# Editing a nanobody against ribonuclease VapC

The target is ribonuclease VapC from Verrucomicrobiota, or possibly one domain of it.

Target sequence: MRFLPDVNVLFPLMVSRHAHRSAALEWFDGRNEGQVAICRLTKLGVLRLLCTPQIMGADVLTPKAAIEAFGALEDDERIVFAAEPEGVDDVLKRFVARCATTPNLWSDAYLAAFAKQAGLKLVSFDRGFAKFPGWEFIRLEG

Starting nanobody, numbered sequentially along the chain: QVQLQESGGGLVQAGGSLRLSCAASGNIAVFLVMGWYRQAPGKEREFVAAIYFAGRTKYADSVKGRFTISRDNAKNTVYLQMNSLKPEDTAVYYCASYRGHYWGQGTQVTVSS

Predicted structure:
């Protein structure tokens, strides 16, 4: 495992009409076997979006259909599930200790802490992850 | 609901060419990696070729140099150009998502000697 993509990288892989789809697909096409980690939080995040009418419109999925659709992504040889490593909670607490409150603070801090403790590079379209010290994250543009 | 529809199969003489098309529709990520498989009578279904969004390709050794996979991402369509066809290429050709979660109905390719 090398990379931990955020929900905003994974979700565009799953839908035909998304502003980030081309950039996310180009990044993903450059990955090799076993390099792309999915964790519980990112999996649940994508499943939630697939079932959200305001996001999906007429293409919204039932929970059963969303599980099947996500299963097609999980079957890709580049994708691997990563269990939560030890020490994430302590790192999370350190990361948020000096951060300003934002709507996504806790989920962002969790993913950053997860990536740090697993030795993974976080991948996201958002700049917000740069505020967490102690590793490099990859910001996608497009 | 994902649907895959193949076209372009038919009868051709050995040494000839065919171009298969696979139109993909639906609202999910089956288009990340698309591919072609084939099944001859009495044989197991086998991998032929795959293509990724950015154009990375993989081929079975038996078709390398003769077959070319390509895609049109704007149309969600994948193509298989089959050149220098041999009687051994006779099979039902299936469009599929990578690792076979979704399959088309198949199109018959028959190569006469």
């Amino acid at each position: 495992m090398r990379f931990l993509p955020d929900v905003n990288v994974l979700f565009p892989l799953m839908v035909s009409r998304h502003a980030h789809r081309s950039a996310a697909l180009e990044w993903f096409d450059g990955r090799n076997e076993g390099q792309v980690a999915i964790c519980r939080l990112t999996k649940l995040g994508v499943l939630r979006l697939l079932c959200t009418p305001q996001i999906m419109g007429a293409d919204v999925l039932t929970p059963k259909a969303a599980i099947e659709a996500f299963g097609a992504l999980e079957d890709d040889e580049r994708i691997v599930f990563a269990a939560e490593p030890e020490g994430v909670d302590d790192v999370l607490k350190r990361f948020v200790a000096r951060c300003a409150t934002t709507p996504n603070l806790w989920s962002d801090a969790y993913l950053a802490a997860f990536a740090k403790q697993a030795g993974l590079k976080l991948v996201s379209f958002d700049r917000g992850f740069a505020k967490f010290p102690g590793w490099e994250f990859i910001r996608l543009e497009g | 609901q994902v649907q895959l529809q193949e076209s372009g199969g038919g009868l051709v003489q050995a040494g000839g060419s065919l171009r298969l098309s696979c139109a993909a529709s639906g609202n999910i990520a089956v288009f990340l990696v698309m591919g072609w498989y084939r099944q001859a009578p009495g044989k197991e279904r086998e991998f032929v070729a795959a293509i990724y969004f950015a154009g990375r390709t993989k081929y079975a050794d038996s078709v390398k140099g003769r077959f070319t996979i390509s895609r049109d991402n704007a149309k969600n369509t994948v193509y298989l150009q089959m050149n220098s066809l041999k009687p051994e290429d006779t099979a039902v050709y299936y469009c599929a998502s990578y690792r076979g979660h979704y399959w088309g109905q198949g199109t018959q390719v028959t190569v006469s000697s």

Every structure and outcome described here is a computer prediction, and none has been measured.

## Across the binder's CDR loops

What happens when round 1 combines Leu32Arg in CDR1, Arg56Met in CDR2 and Tyr102Leu in CDR3? The parent, meaning the best design so far, is the starting nanobody, whose pose is too uncertain to say what these residues touch.

The variant underperforms it in silico and is dropped. It has no reliable pose either, so contacts cannot explain the loss.

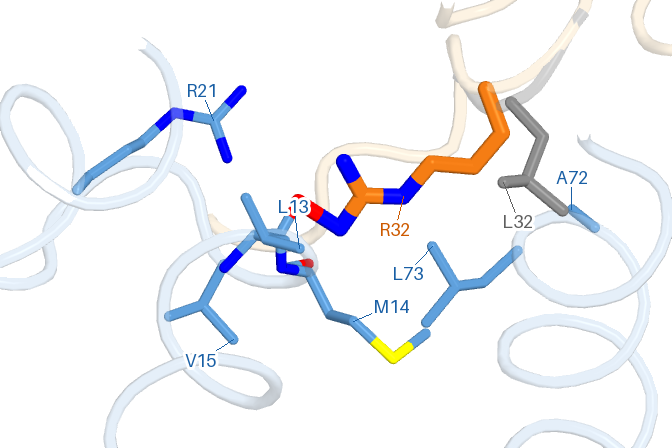
Leu32Arg near target Met14, Arg21 and Leu73, with the old binder laid onto the new pose, the old side chain gray, the new one orange and target residues blue. In every panel, a dashed line is a polar contact in that particular model; the text goes by what most predictions agree on, which may be fewer bonds.

How does round 2 fare with Ala29Met in CDR1 and Tyr52Glu and Lys58Arg in CDR2, all at sites without known partners?

This set also underperforms. It adds bulk at position 29 and an acid at 52, but the pose stays unresolved and no one edit can be blamed.

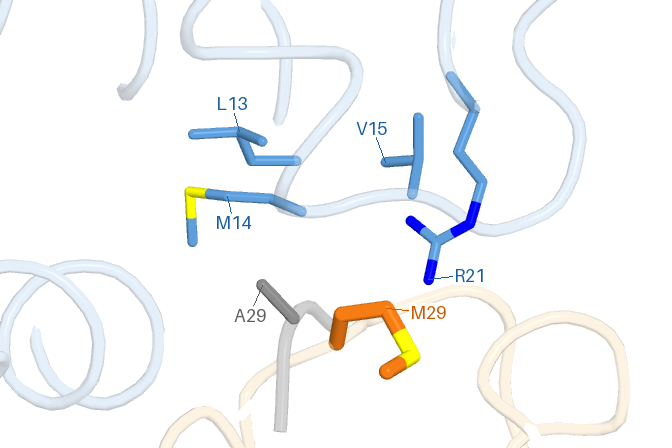
Ala29Met near target Leu13, Met14 and Arg21.

Round 3 makes only His101Arg, at a CDR3 histidine with no assignable contacts. What does a longer, positively charged side chain do?

In silico it underperforms the parent. The added charge alone does not settle the nanobody on the target.

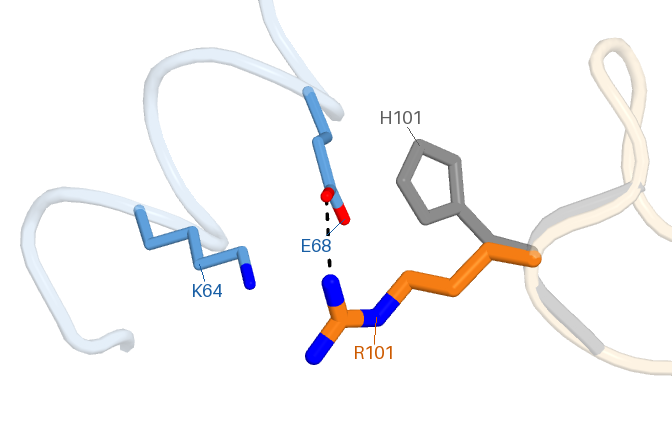
His101Arg near target Lys64 and Glu68, with the old binder laid onto the new pose.

Does the aromatic ring at CDR2 position 53, whose partners are unknown, matter? Round 4 tries Phe53Leu.

The result is about level with the parent, which stays. With docking still uncertain, there is little to choose between these hydrophobic side chains.

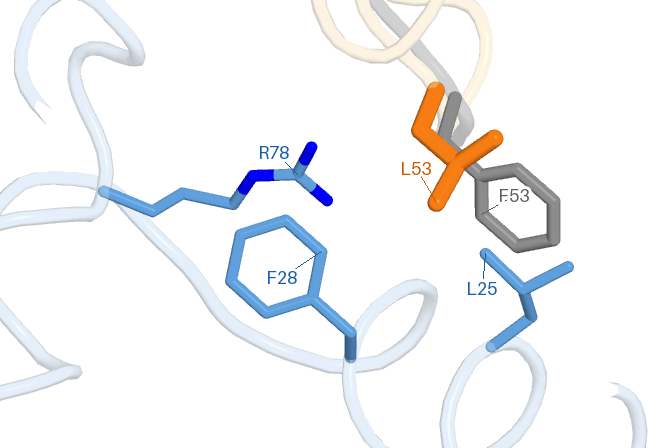
Phe53Leu near target Leu25, Phe28 and Arg78.

What follows from Arg99Tyr in round 5, which replaces a CDR3 arginine of unknown contacts with a neutral ring?

The edit underperforms and yields no dependable pose. The lost charge may matter, though no modelled contact shows this.

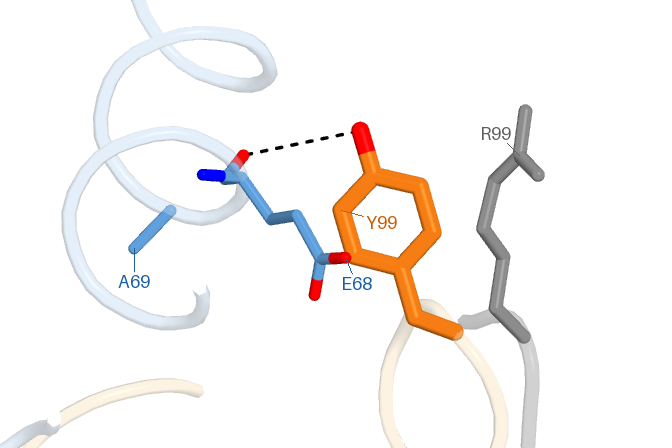
Arg99Tyr near target Glu68 and Ala69.

Round 6 brings together Leu32Val, Arg56Gln and His101Leu, one in each CDR and none with an established partner. How do these uncharged replacements compare?

Together they underperform the parent, and the uncertain pose offers no reason.

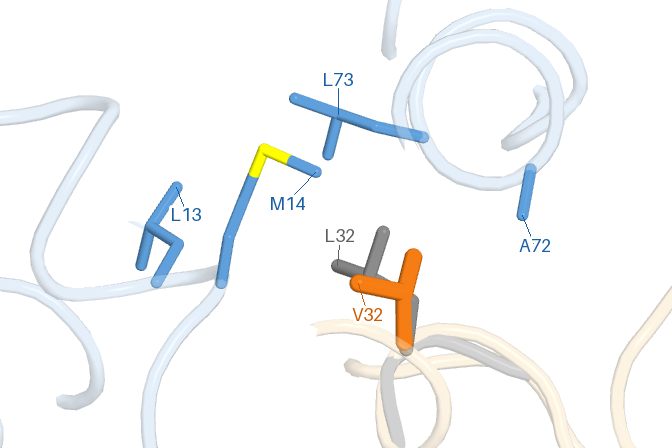
Leu32Val near target Met14, Ala72 and Leu73, with the old binder laid onto the new pose.

What if round 7 pairs the conservative Leu32Ile and Arg56Lys with Val33Glu, which puts an acid in CDR1? The old residues again have no defined contacts.

The design underperforms in silico and remains unplaced. Val33Glu is the sharpest chemical change, but its effect cannot be separated from the others.

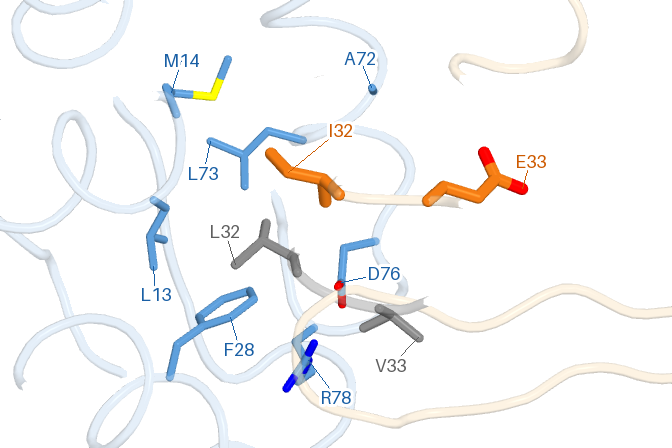
Leu32Ile and Val33Glu near target Phe28, Leu73, Asp76 and Arg78.

## Single side chains in the CDRs

Does a hydroxyl on the CDR1 ring at position 31, whose neighbors are uncertain, change anything? Round 8 makes Phe31Tyr.

It performs much like the parent and is not kept. No trustworthy contact emerges.

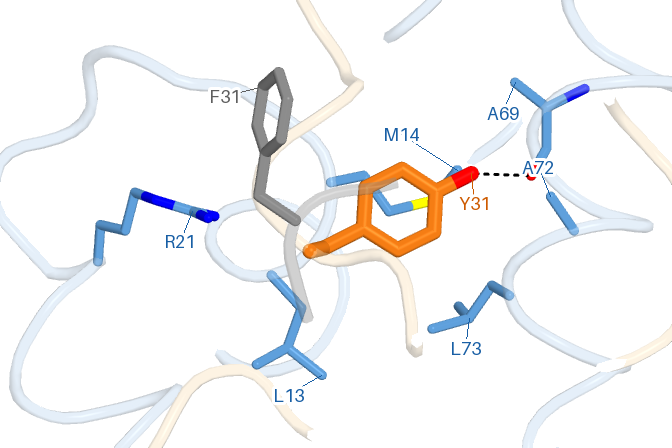
Phe31Tyr near target Met14, Arg21 and Ala72.

Round 9 removes a whole CDR2 side chain, still without known partners, through Tyr52Gly. What is the effect?

The prediction hardly moves, and the parent stays. The pose remains unclear, so the ring may have little to hold in this background.

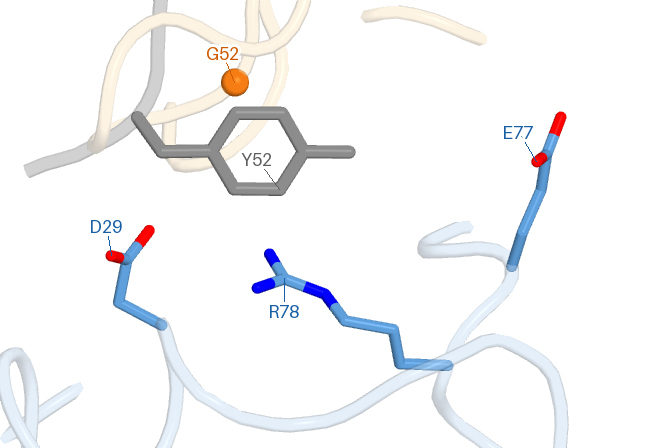
Tyr52Gly near target Asp29, Glu77 and Arg78.

How does a similar trim go in CDR3, where round 10 applies Tyr102Ala to another tyrosine with no assigned contacts?

Variant and parent roughly tie, neither docks convincingly, and the tyrosine is retained.

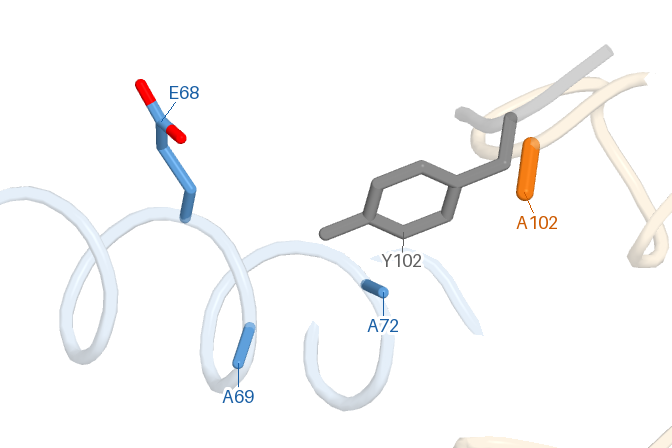
Tyr102Ala near target Glu68, Ala69 and Ala72.

What comes of Ile28Val in round 11, which shortens a CDR1 side chain of unknown contacts by one carbon?

The design matches the parent in silico and is set aside. This small change leaves the pose as doubtful as before.

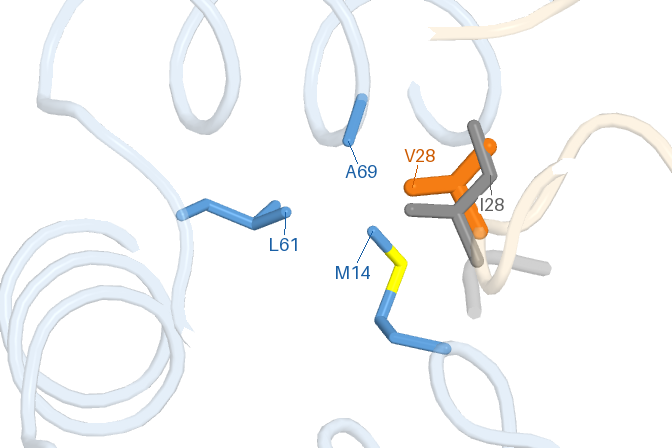
Ile28Val near target Met14, Leu61 and Ala69.

## The target's helices and neighboring loops

Round 12 combines Ala29Ser in CDR1, Phe53Arg in CDR2 and His101Arg in CDR3, none of them with a known partner in the parent. What do a hydroxyl and two arginines do?

The design outperforms the parent by a wide margin in silico and becomes the new parent. A defined pose appears. Binder Ser29 rests against target Met14, pairs with it through a backbone hydrogen bond, and also hydrogen-bonds to target Arg21. Binder Arg53 lies against target Leu25 and Asp29, forming a salt bridge with the latter. Binder Arg101 runs along target Gly71, Ala72 and Asp75, hydrogen-bonding to the Gly71 backbone and forming a salt bridge with Asp75.

Arginine plausibly suits these helices because its long stem can pack while its tip reaches an acid. Yet His101Arg underperformed alone, so the credit belongs to the combination.

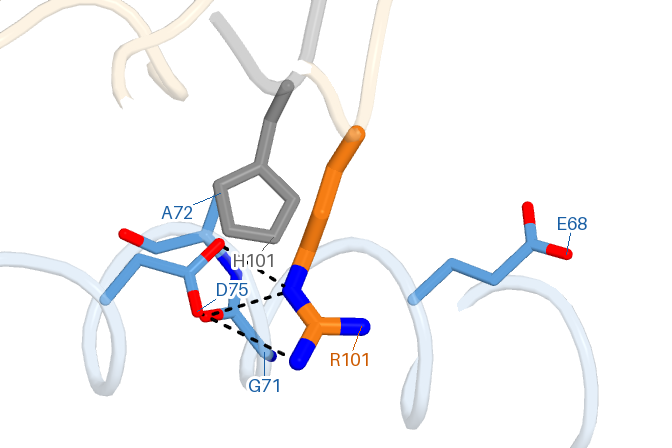
His101Arg near target Glu68, Gly71, Ala72 and Asp75.

How does round 13 fare with Asn27Val, Ser29Arg and Arg53Tyr? In the parent, binder Asn27 hydrogen-bonds to target Ser16 and Asp59, Ser29 holds target Met14 and Arg21, and Arg53 meets target Leu25 and Asp29.

The variant underperforms badly and is discarded. Val27 has no lasting contact, and Arg29 only grazes target Leu13, Met14 and Val15. Tyr53 still leans on Leu25 but cannot form the salt bridge. Polar anchors vanish in both CDR1 and CDR2, and the binder's Arg29 may be repelled by target Arg21, so the damage could well be shared.

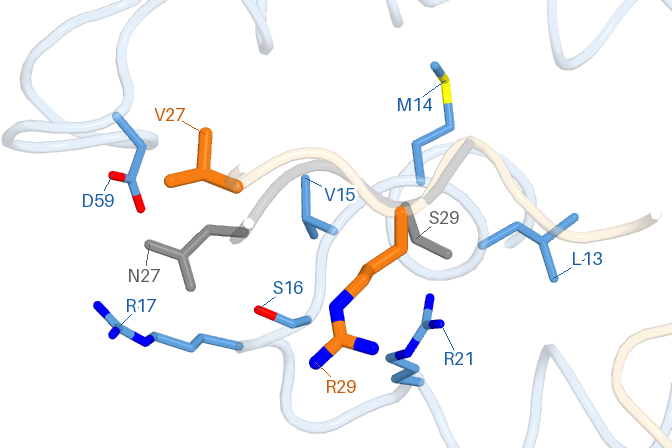
Ser29Arg and Asn27Val near target Met14, Ser16, Arg21 and Asp59.

Binder Tyr52 in CDR2 hydrogen-bonds to target Glu77 and lies against Arg78, both in a loop. What happens when round 14 enlarges it with Tyr52Trp?

The edit outperforms the parent in silico and is carried forward. Trp52 itself only brushes target Asp76, Glu77 and Arg78. Elsewhere, binder Arg56 gains a salt bridge with Glu77, while binder Arg99 loses a hydrogen bond to the backbone of target Asp75. The benefit may be indirect, with Glu77 freed to pair with Arg56, since the tryptophan's own contacts do not explain it.

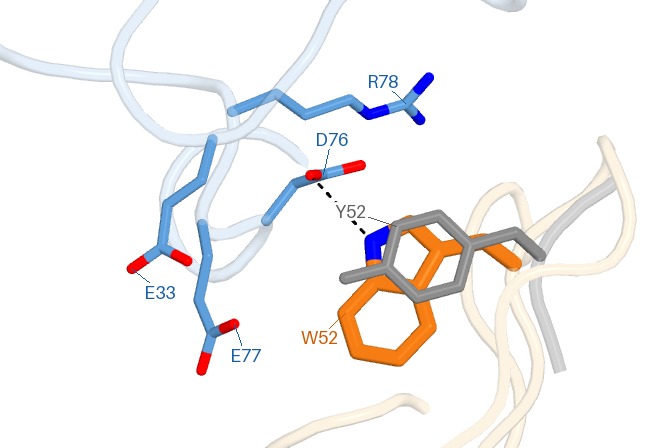
Tyr52Trp near target Glu33, Asp76, Glu77 and Arg78.

Round 15 makes Ser29Glu, Ala54Gly and Arg101Val. Binder Ser29 engages target Met14 and Arg21, Ala54 in CDR2 touches target Asp29, and Arg101 now forms salt bridges with both Glu68 and Asp75 on the target. How does the exchange turn out?

It underperforms heavily, and the parent stands. Glu29 keeps the Met14 contacts and makes a salt bridge with Arg21, and binder Trp52 settles against target Glu77. However, Gly54 scarcely reaches Asp29, Val101 merely rests on Glu68, and binder Tyr102 loses its hold on target Glu68 and Ala69. The weakened CDR3 contacts probably outweigh the new charge pair, although no edit is isolated.

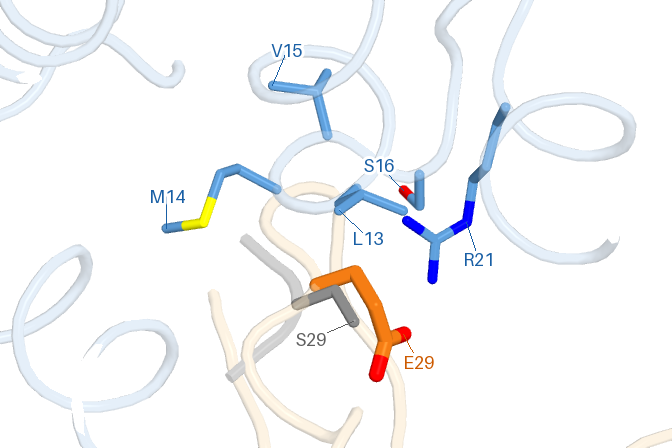
Ser29Glu near target Met14, Ser16 and Arg21.

## The target face around Leu25, Asp29 and Asp75

What do Leu32Phe, Arg53Leu and Arg101Ser do in round 16? Binder Leu32 sits against target Phe28, Arg53 pairs with target Asp29, and Arg101 spans target Glu68 and Asp75.

This design underperforms by a large margin and has no credible pose. Removing both arginines is a likely cause, though the bulkier Phe32 could contribute.

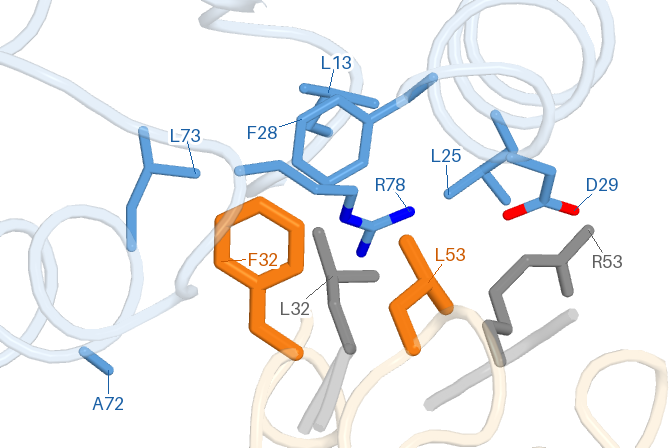
Leu32Phe and Arg53Leu near target Leu25, Phe28 and Asp29.

Round 17 makes Arg53Met alone, at the binder residue that lies on target Leu25 and forms a salt bridge with Asp29. How does a long but neutral side chain compare?

It severely underperforms in silico, and the pose becomes uncertain again. Methionine could still pack but cannot pair with an acid, which points to the charge as the key feature. That fits the poor designs carrying tyrosine or leucine here, and also the tie in round 4, when neither residue was charged.

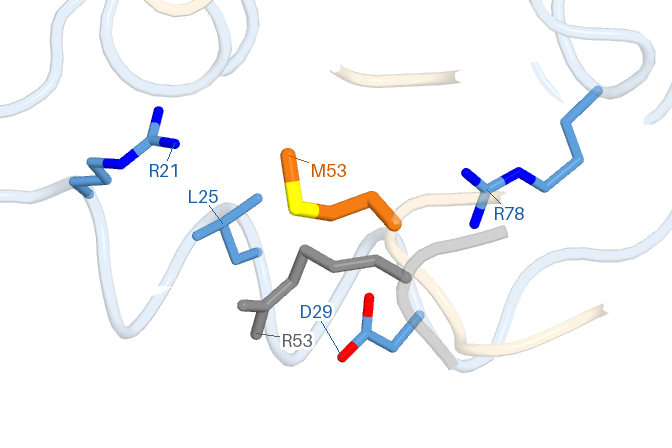
Arg53Met near target Arg21, Leu25 and Asp29.

Binder Arg99 in CDR3 rests against target Asp75 without a salt bridge. What does shortening it with Arg99Ser do in round 18?

The variant underperforms the parent by far and is dropped. Ser99 still touches Asp75 and even hydrogen-bonds to it. Other contacts disappear, however: binder Ser29 no longer packs against target Met14, Tyr98 loses its hydrogen bond to target Glu77, and Tyr102 slips off target Glu68. Arg99 may steady the whole pose or offset this acidic surface, consistent with tyrosine also underperforming here.

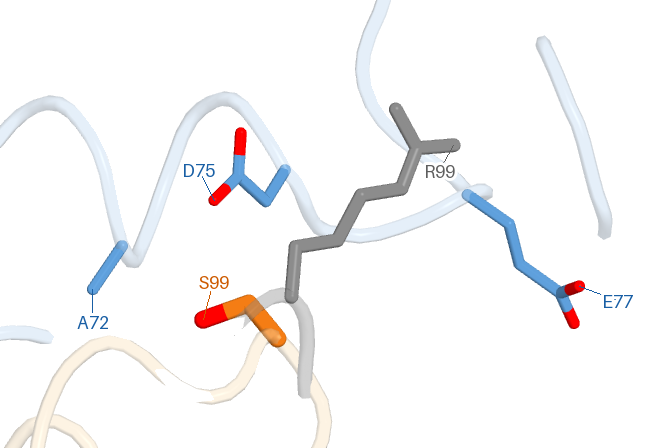
Arg99Ser near target Ala72, Asp75 and Glu77.

## The whole interface

The best design is the one from round 14, carrying Ala29Ser, Tyr52Trp, Phe53Arg and His101Arg. It far outperforms the start in silico, and its interface is predicted with confidence.

Final sequence: QVQLQESGGGLVQAGGSLRLSCAASGNISVFLVMGWYRQAPGKEREFVAAIWRAGRTKYADSVKGRFTISRDNAKNTVYLQMNSLKPEDTAVYYCASYRGRYWGQGTQVTVSS

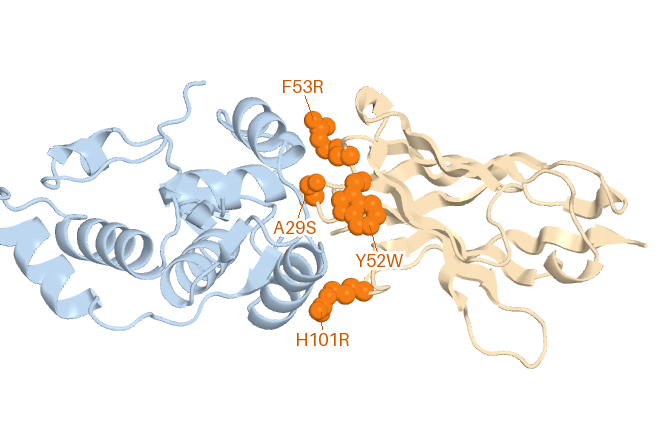
The whole final complex, with the target pale blue, the binder pale orange and the side chains that differ from the start as orange spheres.

The predictions favor positive side chains facing the target's acids. Binder Arg53 pairs with target Asp29 and is the best-supported anchor. Binder Arg101 reaches target Glu68 and Asp75, Arg99 rests on Asp75, Arg56 meets Glu33 and Glu77, and Lys58 also meets Glu77. Binder Tyr98 and Tyr102 add packing and hydrogen bonds along the same acidic stretch, and tryptophan is preferred to tyrosine at position 52.

In CDR1, the modelled interface uses compact polar residues, with binder Asn27 at target Ser16 and Asp59, and Ser29 at target Met14 and Arg21. Aliphatic side chains fill in around them: binder Ile28 on target Leu61, Val30 on Ala69 and Ala72, and Leu32 on Phe28.

Above all, the predictions argue against neutral replacements for binder Arg53 and Arg99. Designs that give up Arg101 or Asn27, or enlarge Ser29, also fare poorly, though those edits are only seen alongside others. A new local hydrogen bond or salt bridge is not enough to improve predicted binding when contacts elsewhere are lost.